The target is a DUF4394 domain-containing protein from Alphaproteobacteria, possibly just one domain of it.

Target sequence: MPAQDPFQLYQRGASAPAADAFSITPNDGTDLATAARAIYVGGGGDLAVVTLGGTSITFVSVAAGSVLPCSVARVLATNTTATDIVGLV

Starting antibody Fv, with heavy (HC) and light (LC) chains each numbered sequentially: VH: EVQLVESGGGLVQPGGSLRLSCVASGFTFRLFAMNWVRQAPGKGLEWLSYILGPDIFIYYADSVKGRFTISRDNAKNSMYLQMNSLRAEDTAVYYCVRRRSITISEDYEVDVPSWGQGTLVTVSS VL: DIVMTQSPLSLPVTPGEPASISCRSSQSLELFGFNLLDWYLQKPGQSPQLLIYLASNRDSGVPDRFSGSGSGTDFTLKISRVEAEDVGVYYCMQSYDLLTFGQGTRLEIK

A model of the two together, with the target as the first chain:
Amino acid sequence: MPAQDPFQLYQRGASAPAADAFSITPNDGTDLATAARAIYVGGGGDLAVVTLGGTSITFVSVAAGSVLPCSVARVLATNTTATDIVGLV
Amino acid sequence: EVQLVESGGGLVQPGGSLRLSCVASGFTFRLFAMNWVRQAPGKGLEWLSYILGPDIFIYYADSVKGRFTISRDNAKNSMYLQMNSLRAEDTAVYYCVRRRSITISEDYEVDVPSWGQGTLVTVSS
Amino acid sequence: DIVMTQSPLSLPVTPGEPASISCRSSQSLELFGFNLLDWYLQKPGQSPQLLIYLASNRDSGVPDRFSGSGSGTDFTLKISRVEAEDVGVYYCMQSYDLLTFGQGTRLEIK
Repeated sequence: MPAQDPFQLYQRGASAPAADAFSITPNDGTDLATAARAIYVGGGGDLAVVTLGGTSITFVSVAAGSVLPCSVARVLATNTTATDIVGLV
Repeated sequence: EVQLVESGGGLVQPGGSLRLSCVASGFTFRLFAMNWVRQAPGKGLEWLSYILGPDIFIYYADSVKGRFTISRDNAKNSMYLQMNSLRAEDTAVYYCVRRRSITISEDYEVDVPSWGQGTLVTVSS
Repeated sequence: DIVMTQSPLSLPVTPGEPASISCRSSQSLELFGFNLLDWYLQKPGQSPQLLIYLASNRDSGVPDRFSGSGSGTDFTLKISRVEAEDVGVYYCMQSYDLLTFGQGTRLEIK
């Protein structure tokens, strides 16, 4: 396998390093102030989101320490049992 | 059991205004992004607007930006489309659309998008 | 914006013959293994009705002569034997980023 060019990995998207991070408290009525491009889950459980593209997704039994490469506009309280949720920008 | 009922369509003169309503039932309305879609007579389907929050994640097609305003009232399970400066090309059936949901586990479950029956808007002298 | 391109735009078919409709997107519609592409049929004088969701799943009550396939950017709707009731306009719709529709394919009996 040839070595990957590390600059090709620095694109905006789920595969690029995050520029910043913010803590998320799940809320059914409140959107994130800015979209997250990925979600870190520190405490495992279910995670319910609305994507930036408008799809509602519930991820069942997300493992602790997971990073979901998903652009997210809202993390719902309903159906979320995961904890220590962090949005990556 | 999901139901979306549009109302407020009718005949209006060019330059006029009209407000469409969509009343939702059979699901927890505030959890879902909502859309307006239209179809002019003899033409294809056109997405117009999207709303997730009352103040953020609101989008418009270029054809209606600045003239149409989407809003929602979660306490009334309702979405609205305020249409100003109407033109003949705005003549169409207007549909309210709820986005899909997917539950991902060992397998998956899908709740498909839901459409209302539509309400006709006619813009004519 | 994601552009959806259907072909053909007009599809005359002899009853009992197969039909095939292509839909191409300007970018991948894949999200977590799902292709966020649906097919609708609008019969004359009616509202659009869902046929196929997530590229390949038939909606409840849709006959098994309808099938969807494809992934990423290229999708196909097939009708194994066209019947008179299948007349109408077929639309593909992406829901990966907002909603975008193909131009429609008018299926007619010749």

All structures and binding outcomes here are computed predictions, not measurements.

## HC F32I and I102V

Is predicted binding diminished in the mutant carrying HC F32I and I102V? Yes, greatly, and the starting design remains the incumbent. HC Phe32 only grazes target Ser56, while HC Ile102, in CDR-H3, pairs its backbone with target Ser56 and Thr58. Smaller side chains could in principle preserve that pairing, yet the mutant has no reliable pose, and neither mutation can be singled out.

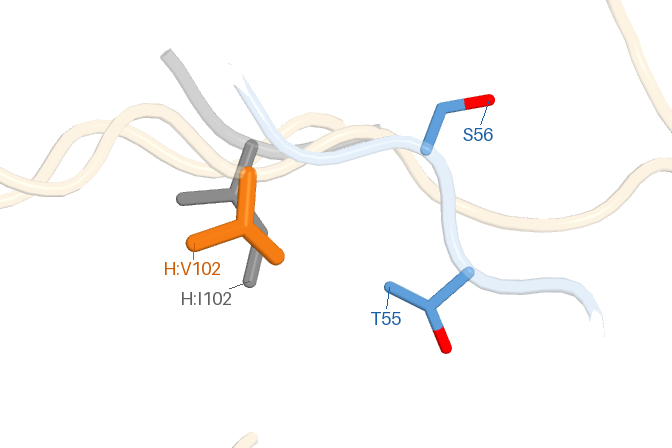
HC I102V beside target Thr55 and Ser56, with the old side chain gray, the new one orange and target residues blue. In every panel, a dashed line is a polar contact in that particular model; the discussion ignores those that don't recur across predictions.

## LC F32H and D97T

Is the LC F32H and D97T mutant a predicted improvement over the incumbent? No, it is a long step backward. LC Phe32, in CDR-L1, rests against target Phe59, Pro69 and Cys70, whereas LC Asp97 just brushes target Gly53. A polar histidine may suit that hydrophobic patch poorly, but with both mutations present and no convincing pose, this is conjecture.

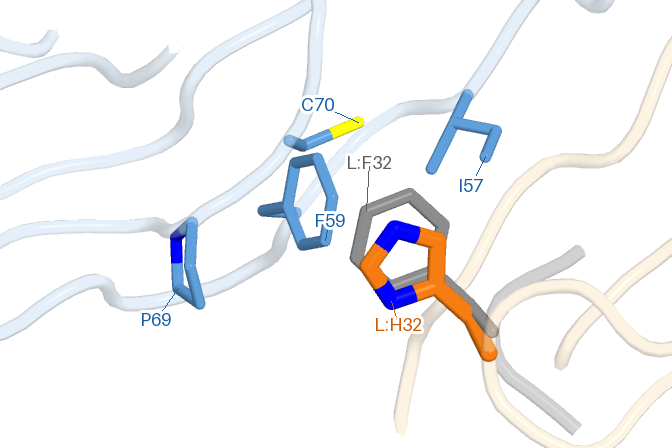
LC F32H with target Ile57, Phe59, Pro69 and Cys70.

## HC I56N and R99L

How would HC I56N and R99L change the interaction? They are predicted to weaken it severely. HC Ile56 lies against target Asp31 and Ala33, and HC Arg99 contacts target Gly54 and hydrogen-bonds to the Gly53 backbone. One site turns polar and the other hydrophobic, but no dependable complex emerges to show which matters.

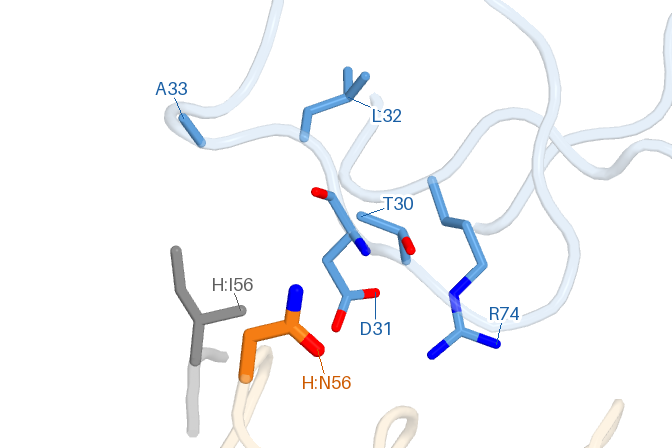
HC I56N, overlaid on the incumbent's pose, near target Asp31, Leu32 and Ala33.

## HC L52G

How does HC L52G rate as a modification? Harmful, most likely, with plainly weaker predicted binding. HC Leu52, in CDR-H2, nestles against target Asp31, Val50 and Arg74. Glycine keeps the backbone hydrogen bond to Arg74 but loses the packing. New contacts elsewhere, with target Asp28, Gly54 and Leu76, do not compensate, suggesting that the leucine fills useful space.

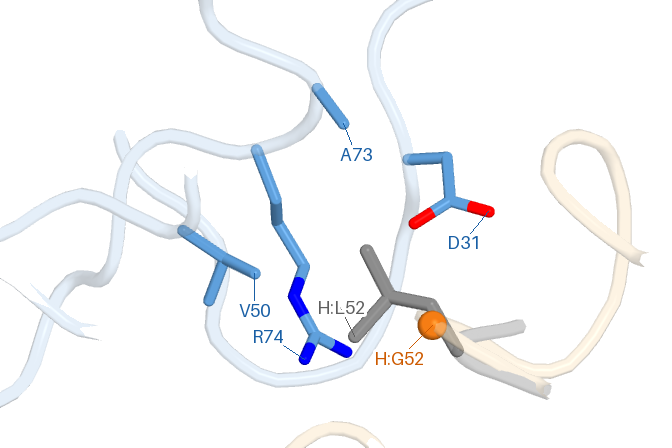
HC L52G with target Asp31, Val50, Ala73 and Arg74.

## HC I104H

Does HC I104H damage binding? It does; predicted binding suffers badly. HC Ile104 sits against target Ile57 and Phe59 while its backbone bonds to Thr58 and Val60. With histidine alone changed, the complex can no longer be placed with confidence. A flat, polar ring probably fits these hydrophobic strand residues less well than isoleucine.

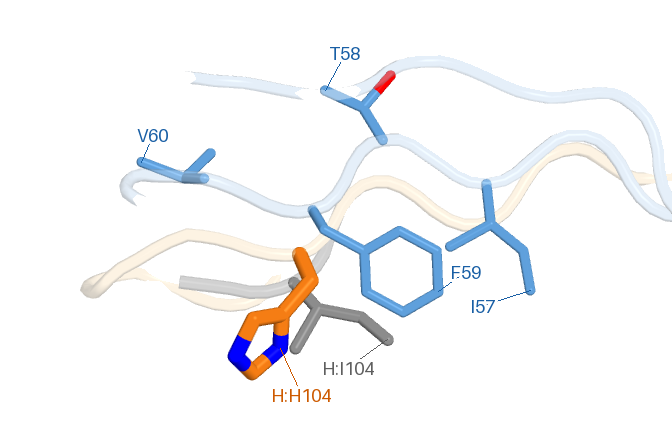
HC I104H, overlaid on the incumbent's pose, beside target Ile57, Thr58, Phe59 and Val60.

## HC R99T, LC F32L and L36R

Is predicted binding diminished by HC R99T with LC F32L and L36R? Yes, sharply. The mutations shorten the side chain at target Gly53 and Gly54, remove the aromatic ring facing target Phe59, and add a charge where LC Leu36 skims target Thr55. No trustworthy pose results, so the cause stays unresolved.

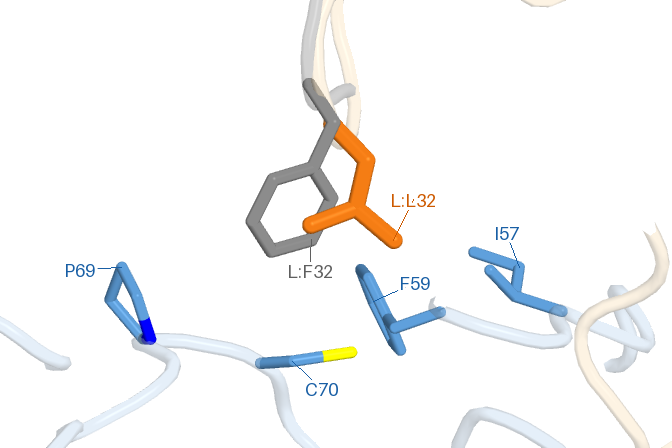
LC F32L, overlaid on the incumbent's pose, with target Ile57, Phe59, Pro69 and Cys70.

## HC R30E and LC D97N

Is the HC R30E and LC D97N mutant an improvement? Yes, it is predicted to bind better, and it becomes the incumbent. Glutamate keeps the backbone bond from HC position 30 to target Arg74, but trades a salt bridge with target Asp28 for packing against that like charge. LC Asn97 lightly touches target Leu52 as well as Gly53, and HC Leu31 gains contact with target Leu76. These contacts do not readily explain the gain, though the salt bridge appears dispensable.

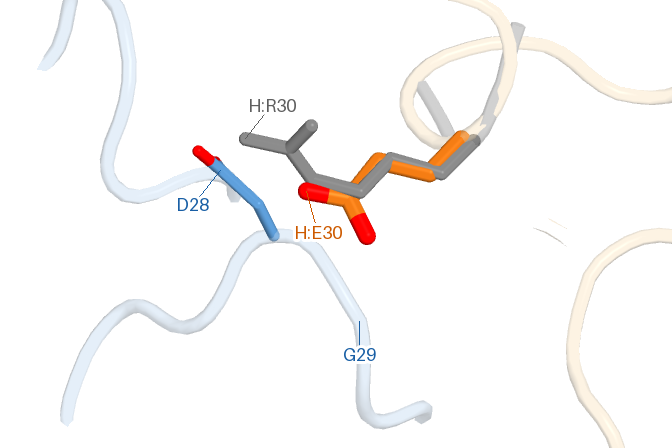
HC R30E beside target Asp28 and Gly29.

## LC F32V and L36Q

How would LC F32V and L36Q change the interaction? They are expected to weaken it greatly. The pose shifts, and LC Val32 reaches target Phe59 but loses Pro69 and Cys70. LC Gln36 merely grazes target Thr55, as leucine does. Valine seems too small to span the patch, although its effect is not isolated.

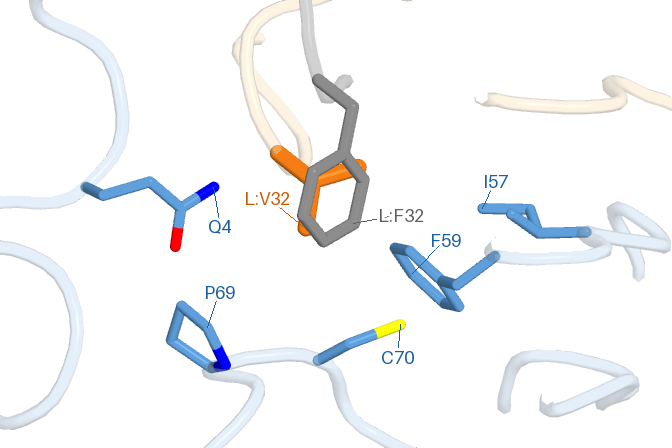
LC F32V with target Ile57, Phe59, Pro69 and Cys70.

## LC N97T

How does LC N97T rate? Neutral, most likely, in predicted binding, so asparagine stays. Threonine still brushes target Gly53 but no longer Leu52, and HC Leu31 loses target Leu76. These contacts appear marginal. The tolerance of threonine also points toward LC F32H in the earlier loss with D97T, though the background differs.

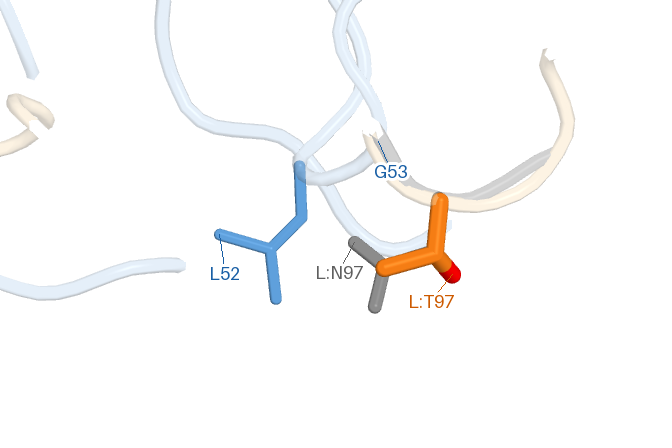
LC N97T beside target Leu52 and Gly53.

## HC I56D

Does HC I56D damage binding? It does not; predicted binding is stable, and the incumbent stands. HC Ile56 here touches target Ala3, Asp31 and Ala33. Aspartate keeps only Asp31, placing like charges close together. The position may be exposed enough for water to soften the repulsion.

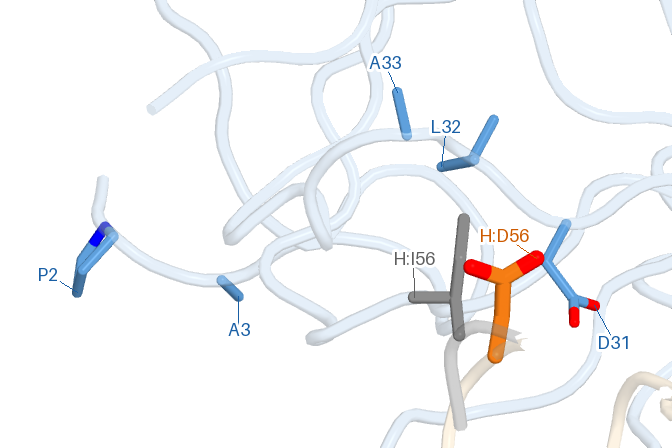
HC I56D near target Ala3, Asp31 and Ala33.

## HC L31G, G53Y and I102T

Is predicted binding diminished by HC L31G, G53Y and I102T? Yes, drastically. The first removes a side chain lying against target Asp28, Leu76 and Thr78. The second adds bulk where the binder's backbone bonds to target Asp31, and the third puts a polar group beside target Thr55. Any could be costly, and the pose is too uncertain to tell.

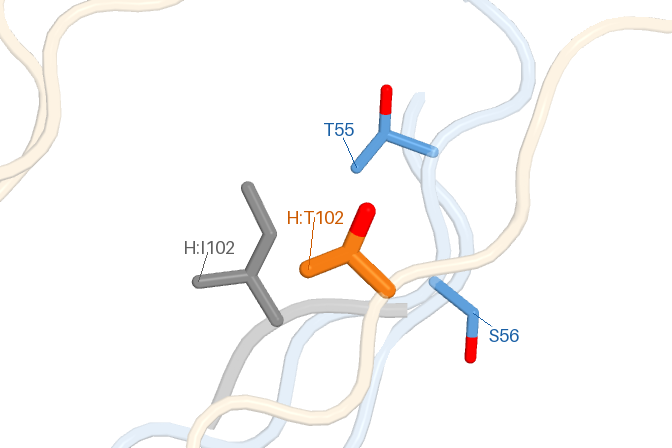
HC I102T beside target Thr55 and Ser56.

## HC I56T

Is HC I56T an improvement over the incumbent? No, predicted binding is on par, and isoleucine stays. Threonine hydrogen-bonds to target Asp31 but gives up Ala3 and Ala33. HC Leu31 also loses target Leu76, and HC Ile102 loses target Thr55. With hydrophobic, acidic and polar residues faring alike, HC position 56 looks permissive.

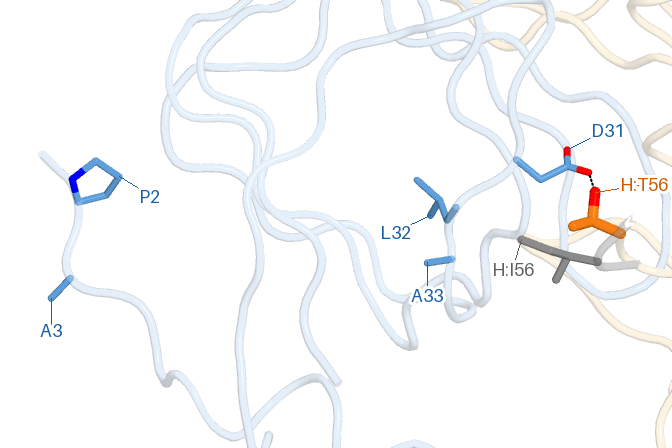
HC I56T near target Ala3, Asp31 and Ala33.

## HC R99N

How would HC R99N change the interaction? It is predicted to strengthen it, making this mutant the incumbent. Asparagine still lies against target Gly54 but drops arginine's hydrogen bond to the Gly53 backbone, so the contacts do not explain the gain. Perhaps a compact, neutral amide is easier to accommodate here. Shortness may not suffice, since leucine and threonine appear in much weaker mutants, albeit with other mutations.

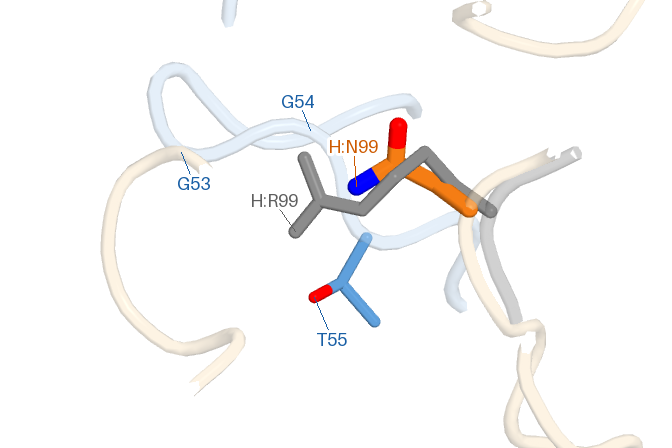
HC R99N beside target Gly53, Gly54 and Thr55.

## HC F57V and I102F

How do HC F57V and I102F rate together? Very harmful, most likely, to predicted binding. HC Phe57 spans target Asp31, Ala35, Leu52 and Ala73, whereas valine keeps only Asp31, adding a backbone bond to it. HC Phe102 preserves the strand pairing and reaches target Ile57, but HC Arg100 loses target Thr55 and LC Leu31 loses target Ile57 as neighboring contacts rearrange. Lost ring packing and crowding along the strand are both plausible causes.

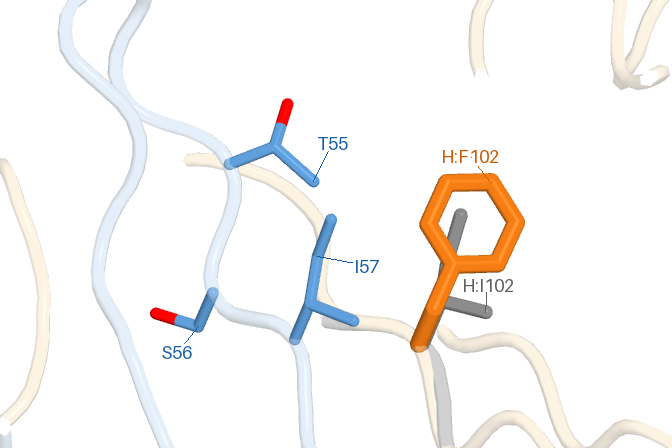
HC I102F with target Thr55, Ser56 and Ile57.

## HC I56T, R100Q and E109D

Do HC I56T, R100Q and E109D damage binding? They do not; predicted binding holds steady, and the incumbent is kept. HC Gln100 retains arginine's packing on target Thr55 and backbone pairing with Ser56, and adds a hydrogen bond to Thr55. HC Thr56 exchanges target Ala33 for a bond to Asp31, HC Thr103 gains contact with target Thr58, and HC position 109 makes no lasting contact with either residue. The new hydrogen bonds may simply replace bonds to water.

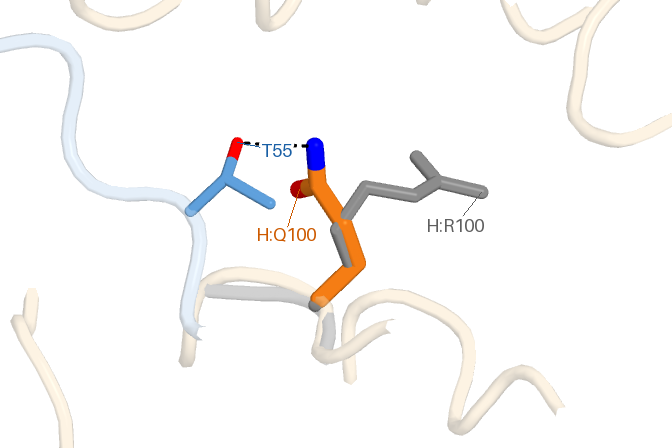
HC R100Q beside target Thr55.

## HC F57Y, R100Q and D107G

Is predicted binding diminished by HC F57Y, R100Q and D107G? No, it is enhanced, and all three pass into the new incumbent. HC Tyr57 keeps phenylalanine's packing and adds hydrogen bonds to the backbone of target Leu32 and Ala35. HC Gln100 again bonds to target Thr55, and HC Thr103 again meets target Thr58. Because those changes also occur in the previous, neutral mutant, the tyrosine hydroxyl is an attractive explanation. Still, D107G could act through loop shape or charge despite making no steady target contact.

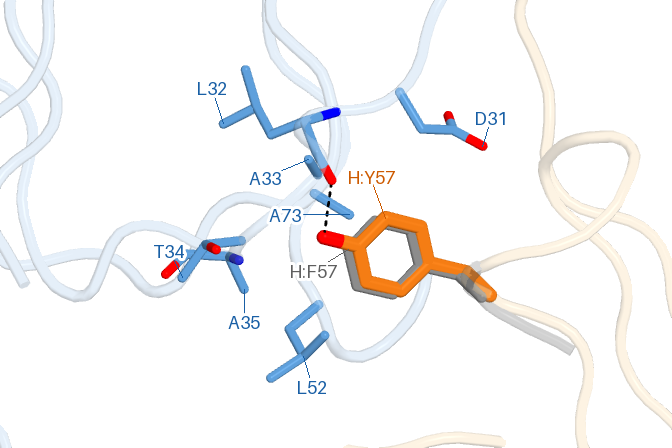
HC F57Y with target Asp31, Leu32, Ala35, Leu52 and Ala73.

## HC L52Y and S105G

Is the HC L52Y and S105G mutant an improvement? No, predicted binding falls far below the incumbent's. HC Tyr52 keeps target Val50 but loses Asp31 and Arg74, and HC Gly105 only skims target Val60, where serine packs. Hydrogen bonds also vanish from HC Glu30, Gly53 and Tyr57 to target Arg74, Asp31 and Leu32, respectively. New LC contacts with target Thr55 and Ile57 do not compensate. The large ring may pry CDR-H2 away, though S105G could contribute.

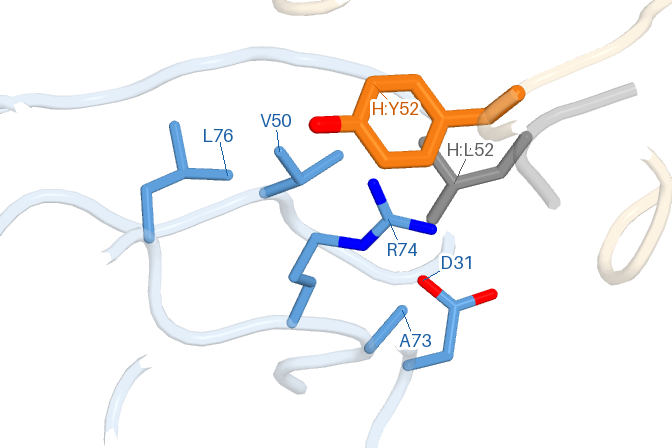
HC L52Y with target Asp31, Val50, Ala73, Arg74 and Leu76.

## The resulting design

The best design carries HC R30E, F57Y, R99N, R100Q and D107G with LC D97N. Its interface is confidently modelled, and it is predicted to bind far better than the start.

Final sequence: VH: EVQLVESGGGLVQPGGSLRLSCVASGFTFELFAMNWVRQAPGKGLEWLSYILGPDIYIYYADSVKGRFTISRDNAKNSMYLQMNSLRAEDTAVYYCVRNQSITISEGYEVDVPSWGQGTLVTVSS VL: DIVMTQSPLSLPVTPGEPASISCRSSQSLELFGFNLLDWYLQKPGQSPQLLIYLASNRDSGVPDRFSGSGSGTDFTLKISRVEAEDVGVYYCMQSYNLLTFGQGTRLEIK

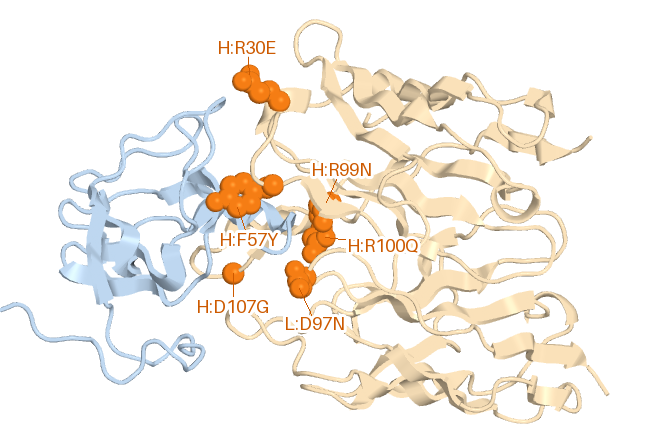
The final complex, with the target pale blue, the binder pale orange and side chains that differ from the start as orange spheres.

## What this target wants

The predictions favor a CDR-H3 that runs along the target strand, with the backbones of HC positions 100, 102 and 104 pairing with target Ser56, Thr58 and Val60. They favor hydrophobic cover beside it: HC Ile104 against target Ile57 and Phe59, and probably LC Phe32 across target Phe59, Pro69 and Cys70. Neutral amides suit the approach to target Gly54 and Thr55, with asparagine preferred to arginine at HC 99 and glutamine accepted at HC 100.

In CDR-H2, they favor medium hydrophobic bulk at HC 52, against target Val50 and Arg74, and an aromatic ring at HC 57, probably best with a hydroxyl reaching the target's Leu32 and Ala35 backbone. HC 56 and LC 97 allow some freedom, and a salt bridge to target Asp28 appears unnecessary.

The clearest things to avoid are glycine at HC 52 and histidine at HC 104. Replacing LC Phe32 or HC Ile102, shrinking HC 57 and enlarging HC 52 also look risky, although those predicted losses all come from combined mutations.